The target, bacterial Immunity protein 40 (possibly a single domain of it): MQALELAKYDKILILGGDILSERNGSLIYAYQLWGDEFQYLNWYCDKLKNENNENYLKRSLNVAKEAIINAKIISEQLNKKCLIVFITD

The starting binder, a nanobody of 119 residues: QVKLQESGGGLVQPGESLTLSCAVSVRISNFNVVGWYRQAPGKQREMVASIIRQRTGYYLDSVKGRFTVSRDNTKNTVKLQMNSLKPEDTAIYYCNAATVINDEVQHYWGQGTQVTVSS

Here is the predicted structure of the unmutated complex.
């Protein structure tokens, strides 16, 4: 959440993100450890047709916030590590 | 105050079906994940099925294909359809809702409903 507040103040666009986990000390995509049904937790946030840059920035931060919250809850339920990598502009 | 109330449990024969229902005192959309856990005597509580927003999140392998979790937007309820019930499904079933508040996962639990499948 703190990184999202910094991105908001610096007007950093979040194009998407990857949810990672850990196996034997190595980073791996979370869905490869948690199950393929979680592949959609990795996300992209493309600009919509007729969306201005200000609204796209706001929506990209809200989409990222939702993805982080969902991943955090699932990682806790599965007792697995969760790391999030943002794809920024 | 968030309140979760389960109903629909009971005693059934193997192969029969039950539908569990969970009435939620606030809008279900307030929660990122809703679902069902169960606990059999002498065993740890286990996650049975969950929904991440409107998508299927998880099913325990032993219930996959037999149980279906859903939300009923008309009644503001979470449901668990349990088909082809087996004696090993005997447990107390708990409704659960989860979200994040102040960077911590918050769980809300019902009091549970007993499901007993005769052997």
């Amino acid at each position: 959440m703190q990184a999202l507040e910094l991105a908001k103040y610096d007007k950093i666009l979040i194009l998407g993100g990857d949810i990672l986990s850990e196996r034997n000390g190595s980073l791996i995509y979370a869905y490869q450890l948690w199950g393929d049904e979680f592949q959609y937790l990795n996300w992209y946030c493309d600009k919509l047709k007729n969306e201005n840059n200000e609204n796209y920035l706001k929506r990209s931060l809200n989409v990222a916030k939702e993805a982080i919250i969902n991943a955090k809850i699932i990682s806790e339920q599965l007792n697995k590590k969760c790391l999030i990598v943002f794809i920024t502009d | 105050q968030v309140k979760l109330q389960e109903s629909g449990g009971g005693l059934v024969q193997p192969g029969e079906s039950l539908t569990l229902s969970c009435a939620v005192s606030v809008r279900i959309s307030n929660f990122n994940v809703v679902g069902w856990y169960r606990q059999a005597p002498g065993k740890q509580r286990e996650m049975v099925a969950s929904i991440i927003r409107q998508r299927t999140g998880y099913y325990l392998d032993s219930v996959k294909g037999r149980f279906t979790v859903s939300r009923d937007n008309t009644k503001n309820t979470v449901k668990l359809q349990m088909n082809s019930l087996k004696p090993e499904d005997t447990a107390i079933y708990y409704c659960n809702a989860a979200t994040v508040i102040n960077d911590e996962v918050q769980h809300y639990w019902g009091q549970g409903t007993q499901v007993t499948v005769s052997s």

The site lay mostly on helices. It comprised the target's Glu37, Phe38 and Tyr40, a stretch from Glu66 to Leu78, and Met1 in a loop. Residues are numbered sequentially along each chain, not by an antibody scheme.

All structures and outcomes here are computed predictions, and none was measured in a laboratory. Each design added one mutation to the baseline, meaning the best design up to that point.

## Design 1: Y59R

Y59R replaced a tyrosine in CDR2. The starting binder had no reliable pose, so no contacts could be assigned to Tyr59. Bearing this substitution, the binder was predicted to bind more strongly, and it became the baseline. Arg59 only grazed the target's Glu37. Attraction between their opposite charges may have helped, although such marginal contact explains little.

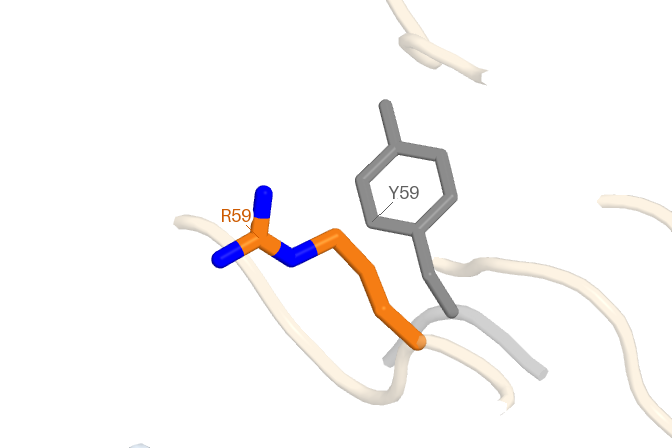
The Y59R mutation, with no target residue near enough to draw; in close-ups the old side chain is gray, the new one orange and target residues blue. In every panel, a dashed line is a polar contact in that particular model; the discussion ignores those that don't recur across predictions.

## Design 2: T56N

Thr56, in CDR2, made a backbone hydrogen bond to the target's Tyr40. The T56N variant was no different from the baseline in predicted binding and was set aside. Asn56 kept the bond, as one might expect of an interaction through the backbone. New packing of the binder's Val33, Tyr58 and His107 on the target's Ile74, Phe38 and Gln77, respectively, brought no net benefit.

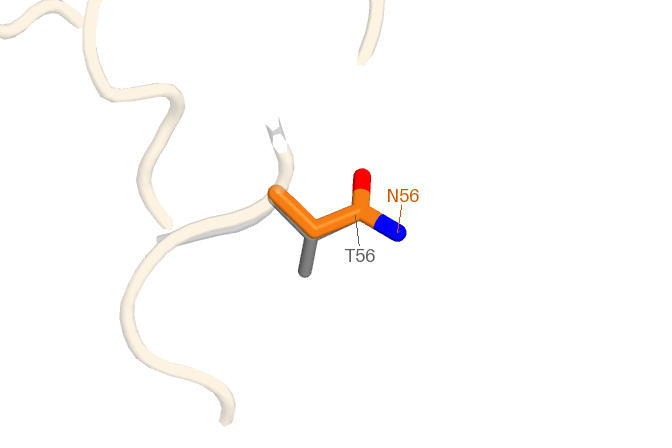
The T56N mutation, with no target residue in drawing range.

## Design 3: G57A

Gly57, next along CDR2, lightly brushed the target's Glu37, Phe38 and Tyr40. Introduced into the baseline, G57A produced a loss in predicted binding and was dropped. The binder no longer had a dependable pose. Glycine fits tight spaces and adopts backbone angles that other residues find costly, so even a methyl group may have crowded or strained the loop.

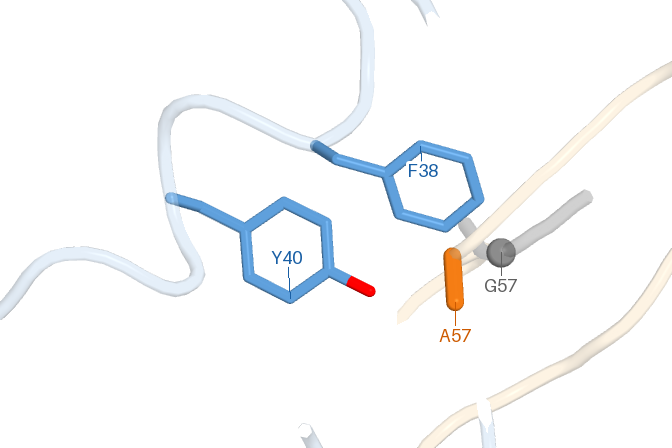
G57A beside the target's Phe38 and Tyr40.

## Design 4: N32D

Asn32, in CDR1, hydrogen-bonded to the target's Glu66 and Asn70 and packed against Ile69 and Ile73. With N32D, recognition of the target was predicted to deteriorate sharply, and the baseline stood. No convincing pose remained. Aspartate has nearly the shape of asparagine but trades a hydrogen-bond donor for a negative charge, which Glu66 would probably repel.

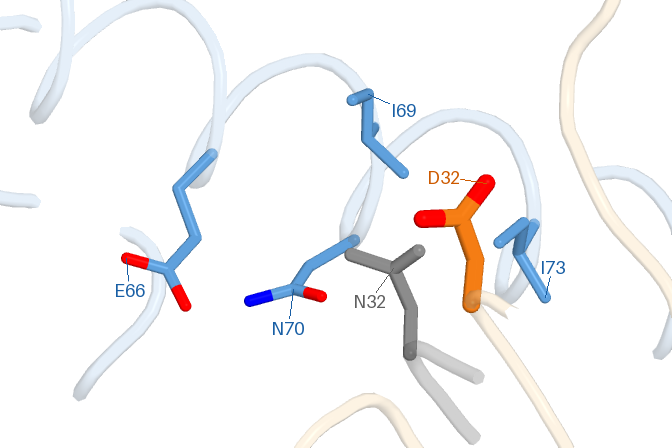
N32D with the target's Glu66, Ile69, Asn70 and Ile73.

## Design 5: V105L

Val105, in CDR3, rested on the target's Lys72, Ile73 and Glu76. Carrying V105L, the binder bound with about the same predicted strength, so valine stayed. Leu105 retained only Ile73, and the binder's Asn32 lost its contacts with Glu66, Ile69 and Asn70. In exchange, the binder's Ser50 hydrogen-bonded to Gln77, Ile52 packed on Ile73 and Thr56 on Glu37. These gains and losses apparently cancelled.

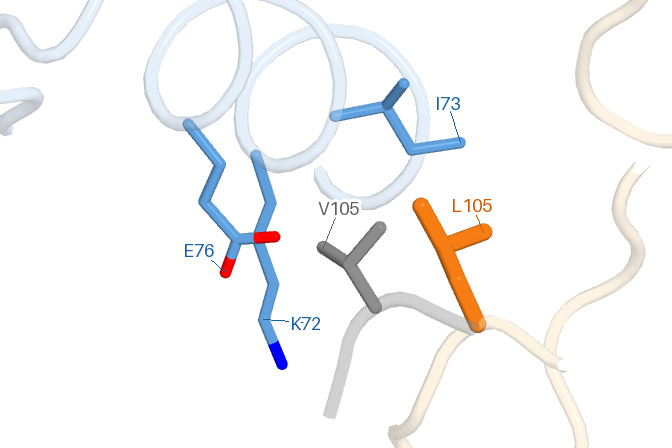
V105L with the target's Lys72, Ile73 and Glu76.

## Design 6: S50N

Ser50, in CDR2, had no lasting contact with the target. The S50N variant was a stronger predicted binder and became the baseline, now Y59R/S50N. Asn50 formed a hydrogen bond to the target's Gln77. Its longer side chain, ending in an amide that can both donate and accept, probably reached where serine could not.

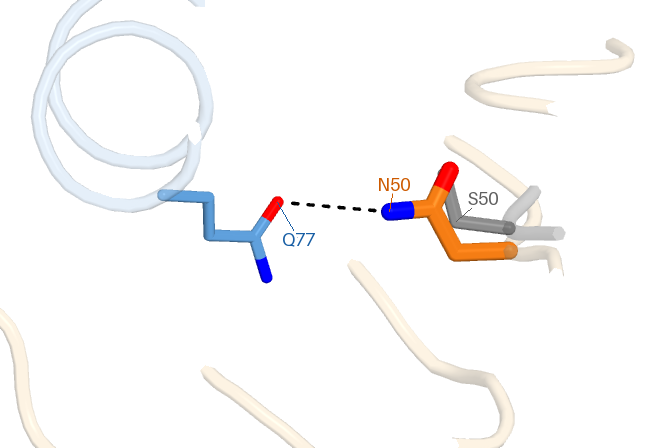
S50N and the target's Gln77.

## Design 7: T56N

T56N was made again, on a baseline in which Thr56 only skimmed the target's Tyr40. The mutation produced no net change in computed binding and was not kept. Asn56 made a similarly faint contact with the target's Glu37. Two neutral results suggested that this position had little preference between these small polar side chains.

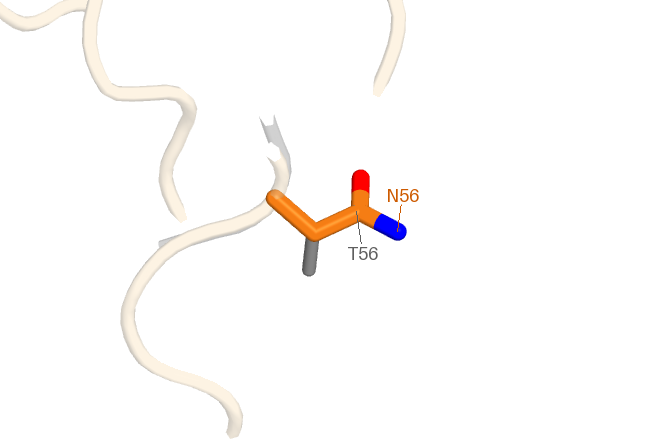
T56N on the Y59R/S50N baseline, with no target residue close enough to show.

## Design 8: V100F

Val100, in CDR3, packed against the target's Ile69 and Ile73. Once V100F was made, predicted recognition fell steeply, and valine was retained. The variant could not be placed on the target with confidence. Phenylalanine is also hydrophobic, but its large, rigid ring probably did not fit where a compact valine had nestled against two isoleucines.

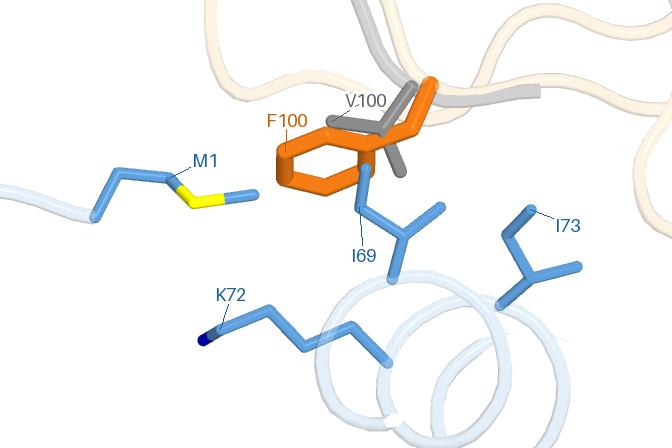
V100F with the target's Met1, Ile69, Lys72 and Ile73.

## Design 9: I52N

Ile52, in CDR2, lay against the target's Phe38, Asn70 and Ile74. Bearing I52N, the binder was predicted to bind far more strongly, and Y59R/S50N/I52N became the baseline.

Asn52 packed only on Asn70, but its neighbours rearranged. The binder's Met47 settled on Phe38, Gln54 hydrogen-bonded to Asn70, and Tyr58 packed on Glu37. The binder gave up the hydrogen bonds from Asn32 to Asn70 and from Asn50 to Gln77, along with Arg55's packing on Tyr40. Removing the branched hydrophobic side chain may have let CDR2 seat better as a whole.

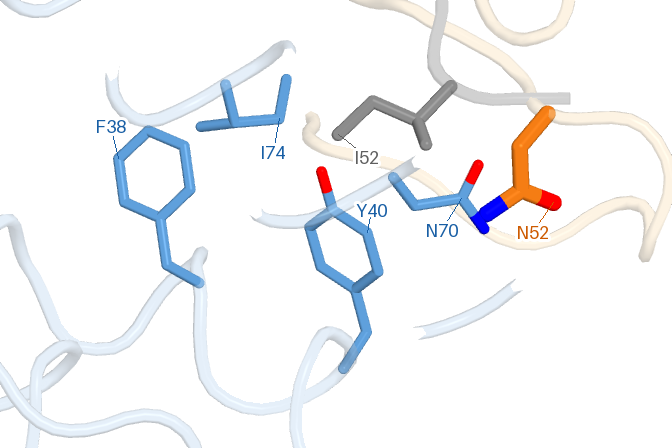
I52N with the target's Phe38, Tyr40, Asn70 and Ile74.

## Design 10: G57S

In this baseline, Gly57 made only glancing contact with the target's Tyr40. The G57S variant was a much weaker predicted binder and was discarded. Ser57 gained a backbone hydrogen bond to Tyr40, and the binder's Lys64 formed a salt bridge with Glu37. However, the binder's Met47 left Phe38 and Tyr58 stopped packing on Tyr40. The side chain likely displaced the loop, costing aromatic packing that the new polar contacts could not replace.

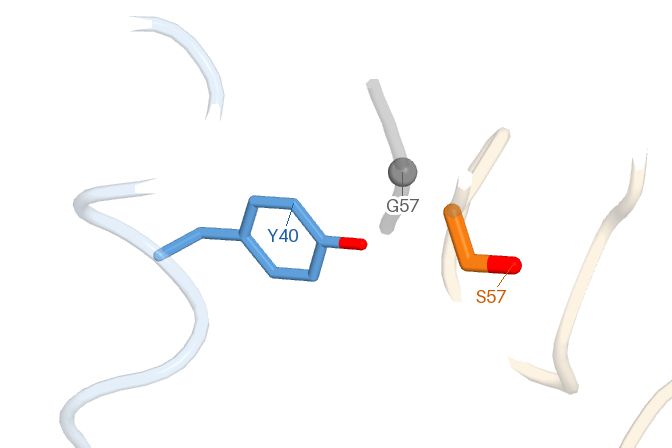
G57S next to the target's Tyr40.

## Design 11: A98S

Ala98, in CDR3, packed on the target's Ile73. Introducing A98S left predicted binding essentially where it was, and alanine stayed. Ser98 preserved the packing and added a hydrogen bond to the target's Gln77. A hydroxyl must shed water to make such a bond, which may have offset the benefit.

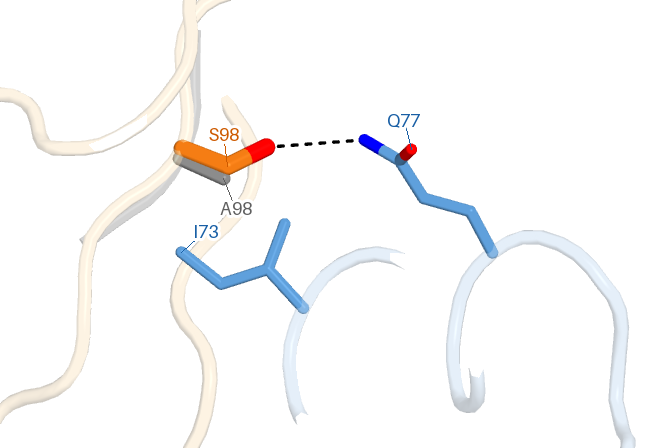
A98S with the target's Ile73 and Gln77.

## Design 12: N50G

By now Asn50 was only loosely in touch with the target's Tyr40 and Ile74. With N50G, recognition was predicted to worsen greatly, so asparagine remained. Gly50 made no steady contact. The binder's Tyr58 shifted from Tyr40 to pack on Ile74 and hydrogen-bond to Gln77, while Met47 lost Phe38. Having already lost its own bond to Gln77, Asn50 may have mattered by filling space and holding its neighbours in place.

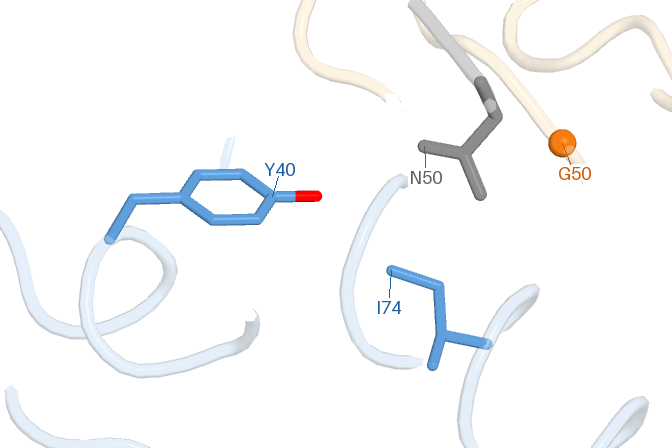
N50G with the target's Tyr40 and Ile74.

## Design 13: Y58R

Tyr58, in CDR2, packed on the target's Glu37, Phe38 and Tyr40 and made a backbone hydrogen bond to Tyr40. Bearing Y58R, the binder had far lower predicted affinity, and the mutation was rejected. No trustworthy pose emerged. Arginine might in principle pair with Glu37, but its flexible chain was probably a poor substitute for a broad ring against two aromatic residues.

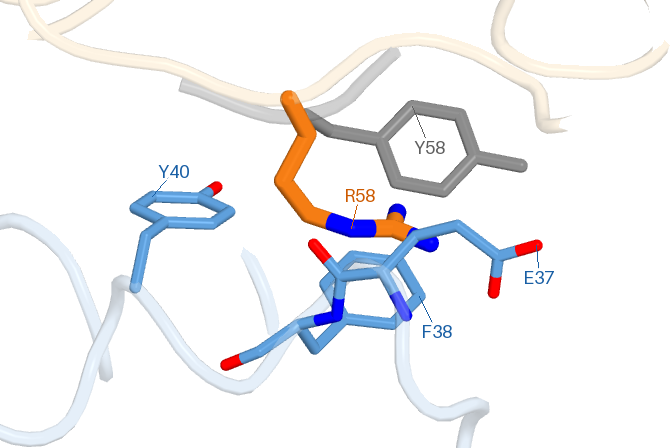
Y58R, with the variant laid onto the earlier design's pose, beside the target's Glu37, Phe38 and Tyr40.

## Design 14: G57D

G57D placed an acidic side chain on Gly57, which just grazed the target's Tyr40. This variant was predicted to be much weaker than the baseline and was dropped. It had no well-defined pose. Repulsion from the target's Glu37 may have contributed, but uncharged alanine and serine had also lost ground. The simplest inference was that the loop needed glycine's small size or backbone freedom.

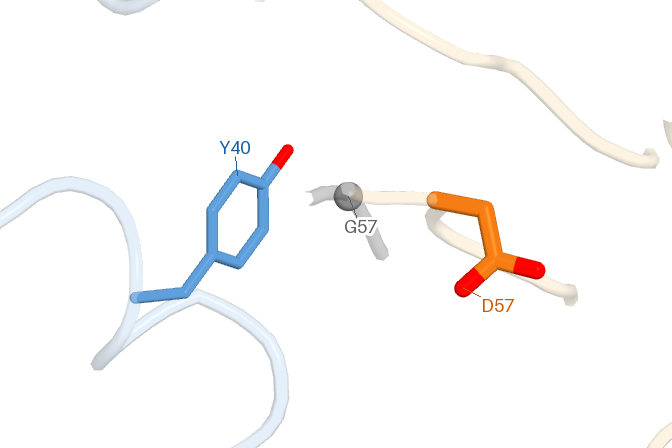
G57D next to the target's Tyr40.

## Design 15: V100W

Val100 still sat on the target's Ile69 and Ile73. Introduced into the baseline, V100W produced a loss in modelled binding and was not adopted. Trp100 kept Ile69 and reached the target's Met1 and Lys72, but gave up Ile73. Together with the phenylalanine result, this suggested that aromatic rings were too bulky for the spot that valine occupied.

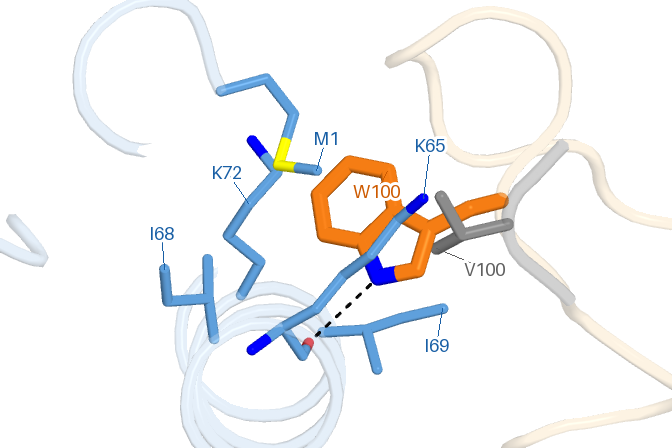
V100W, with the old binder laid onto the new pose, among the target's Met1, Lys65, Ile68, Ile69 and Lys72.

## Design 16: H107D

His107, in CDR3, hydrogen-bonded to the target's Glu76. When H107D was made, predicted recognition improved, and the baseline became Y59R/S50N/I52N/H107D. Asp107 bonded to the target's Gln77 instead. A carboxylate is a good acceptor for a glutamine amide, and this pairing may have suited the pose better. The change of partner could also explain why an acid was tolerated near Glu76.

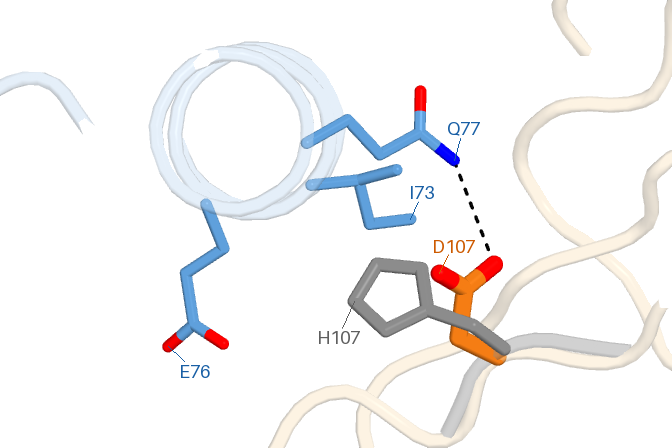
H107D with the target's Ile73, Glu76 and Gln77.

## Design 17: N52I

N52I restored the original isoleucine in place of Asn52, which packed on the target's Asn70. With this substitution, the binder was predicted to bind less strongly, so asparagine stayed.

Ile52 again contacted Phe38, Asn70 and Ile74. The binder's Asn32 regained its bond to Asn70 but left Ile69, and Val33 picked up Ile74. In the binder's framework, Met47 moved from Phe38 to Gln77, and Tyr37 lost its hydrogen bond to Gln77. Isoleucine thus seemed to make its extra contacts at its neighbours' expense.

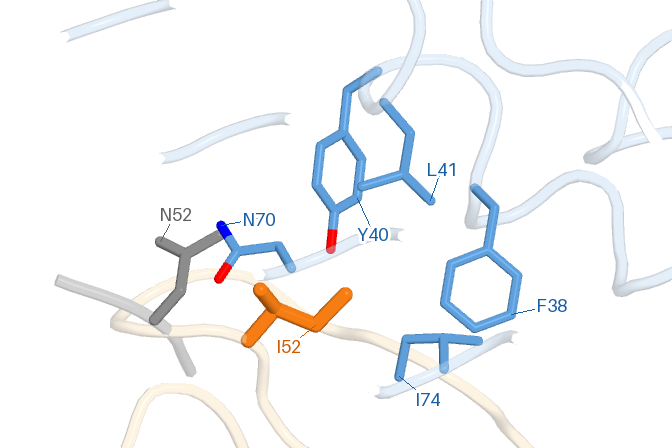
N52I with the target's Phe38, Tyr40, Leu41, Asn70 and Ile74.

## Design 18: R59Y

R59Y returned tyrosine to position 59, where arginine lay at the fringe of the target's Glu37. The variant was a far weaker predicted binder and was set aside. Like the starting sequence, it lacked a reliable pose, despite carrying the other three retained mutations. Arg59 therefore mattered more than its contacts could explain, perhaps through electrostatic attraction acting at a distance.

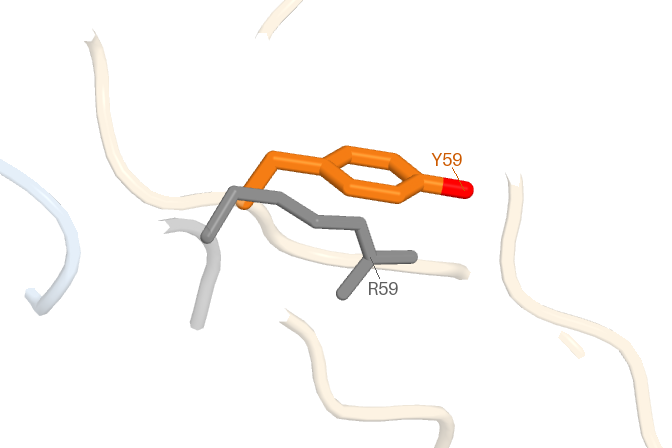
The R59Y mutation, with no target residue near enough to appear.

## Design 19: V33I

Val33, in CDR1, packed on the target's Asn70 and Ile73. Adding V33I produced no appreciable change in predicted binding, and the baseline was kept. Ile33 held both contacts and also reached the target's Ile74. There was apparently room for one more carbon, but little to gain from it.

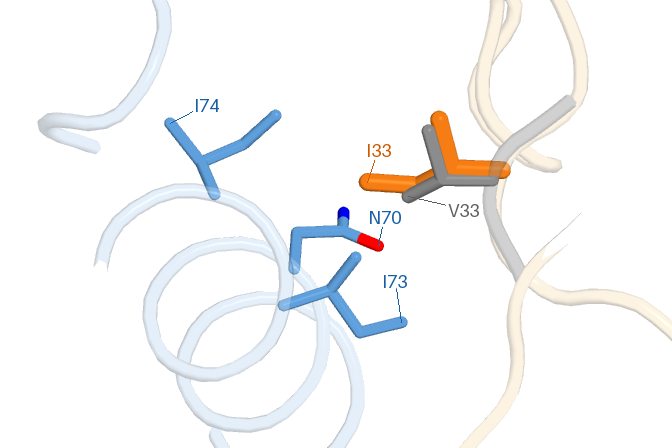
V33I with the target's Asn70, Ile73 and Ile74.

## What the target asked of a binder

The best design overall was Y59R/S50N/I52N/H107D. It had a confidently modelled interface and was predicted to bind far better than the starting nanobody.

Its sequence: QVKLQESGGGLVQPGESLTLSCAVSVRISNFNVVGWYRQAPGKQREMVANINRQRTGYRLDSVKGRFTVSRDNTKNTVKLQMNSLKPEDTAIYYCNAATVINDEVQDYWGQGTQVTVSS

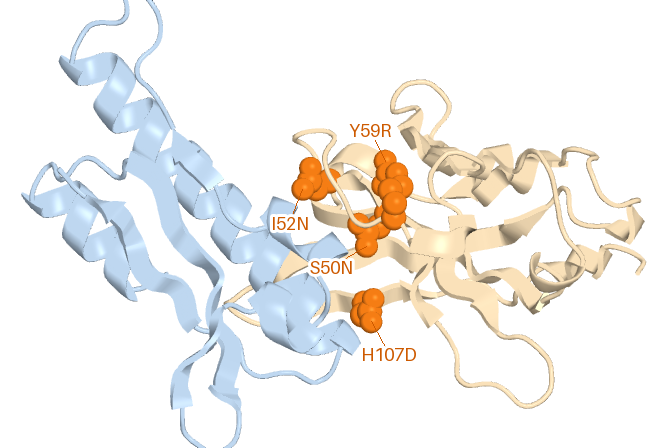
The whole final complex, with the target pale blue, the binder pale orange and side chains that differ from the start as orange spheres.

The predictions favored compact side chains over the target's Ile69 and Ile73. The binder's Asn32, Val33, Ala98, Val100 and Val105 all packed on Ile73. Modest changes at positions 33, 98 and 105 were neutral, whereas aromatic rings at 100 were unfavorable.

At the target's Glu37, Phe38 and Tyr40, the predictions favored the ring of the binder's Tyr58, flanked by glycine at 57 and arginine at 59, with Met47 packing on Phe38 and Leu78. Asparagine was preferred at both 50 and 52, probably for the way it let the surrounding residues sit.

Polar contacts completed the modelled interface. The target's Glu66 took hydrogen bonds from the binder's Asn32 and Gln54 and a salt bridge from Arg53, and Gln54 also bonded to Asn70. The target's Gln77 was held by the binder's Tyr37, Asn96 and Asp107. Of these binder positions, only 32 and 107 were varied.

The predictions argued against an acid at binder position 32 near Glu66, against any of the side chains tried at 57, against glycine at 50, and against giving up Tyr58 or Arg59. They favored an added contact only when it left the surrounding fit intact, and even then it often made no difference.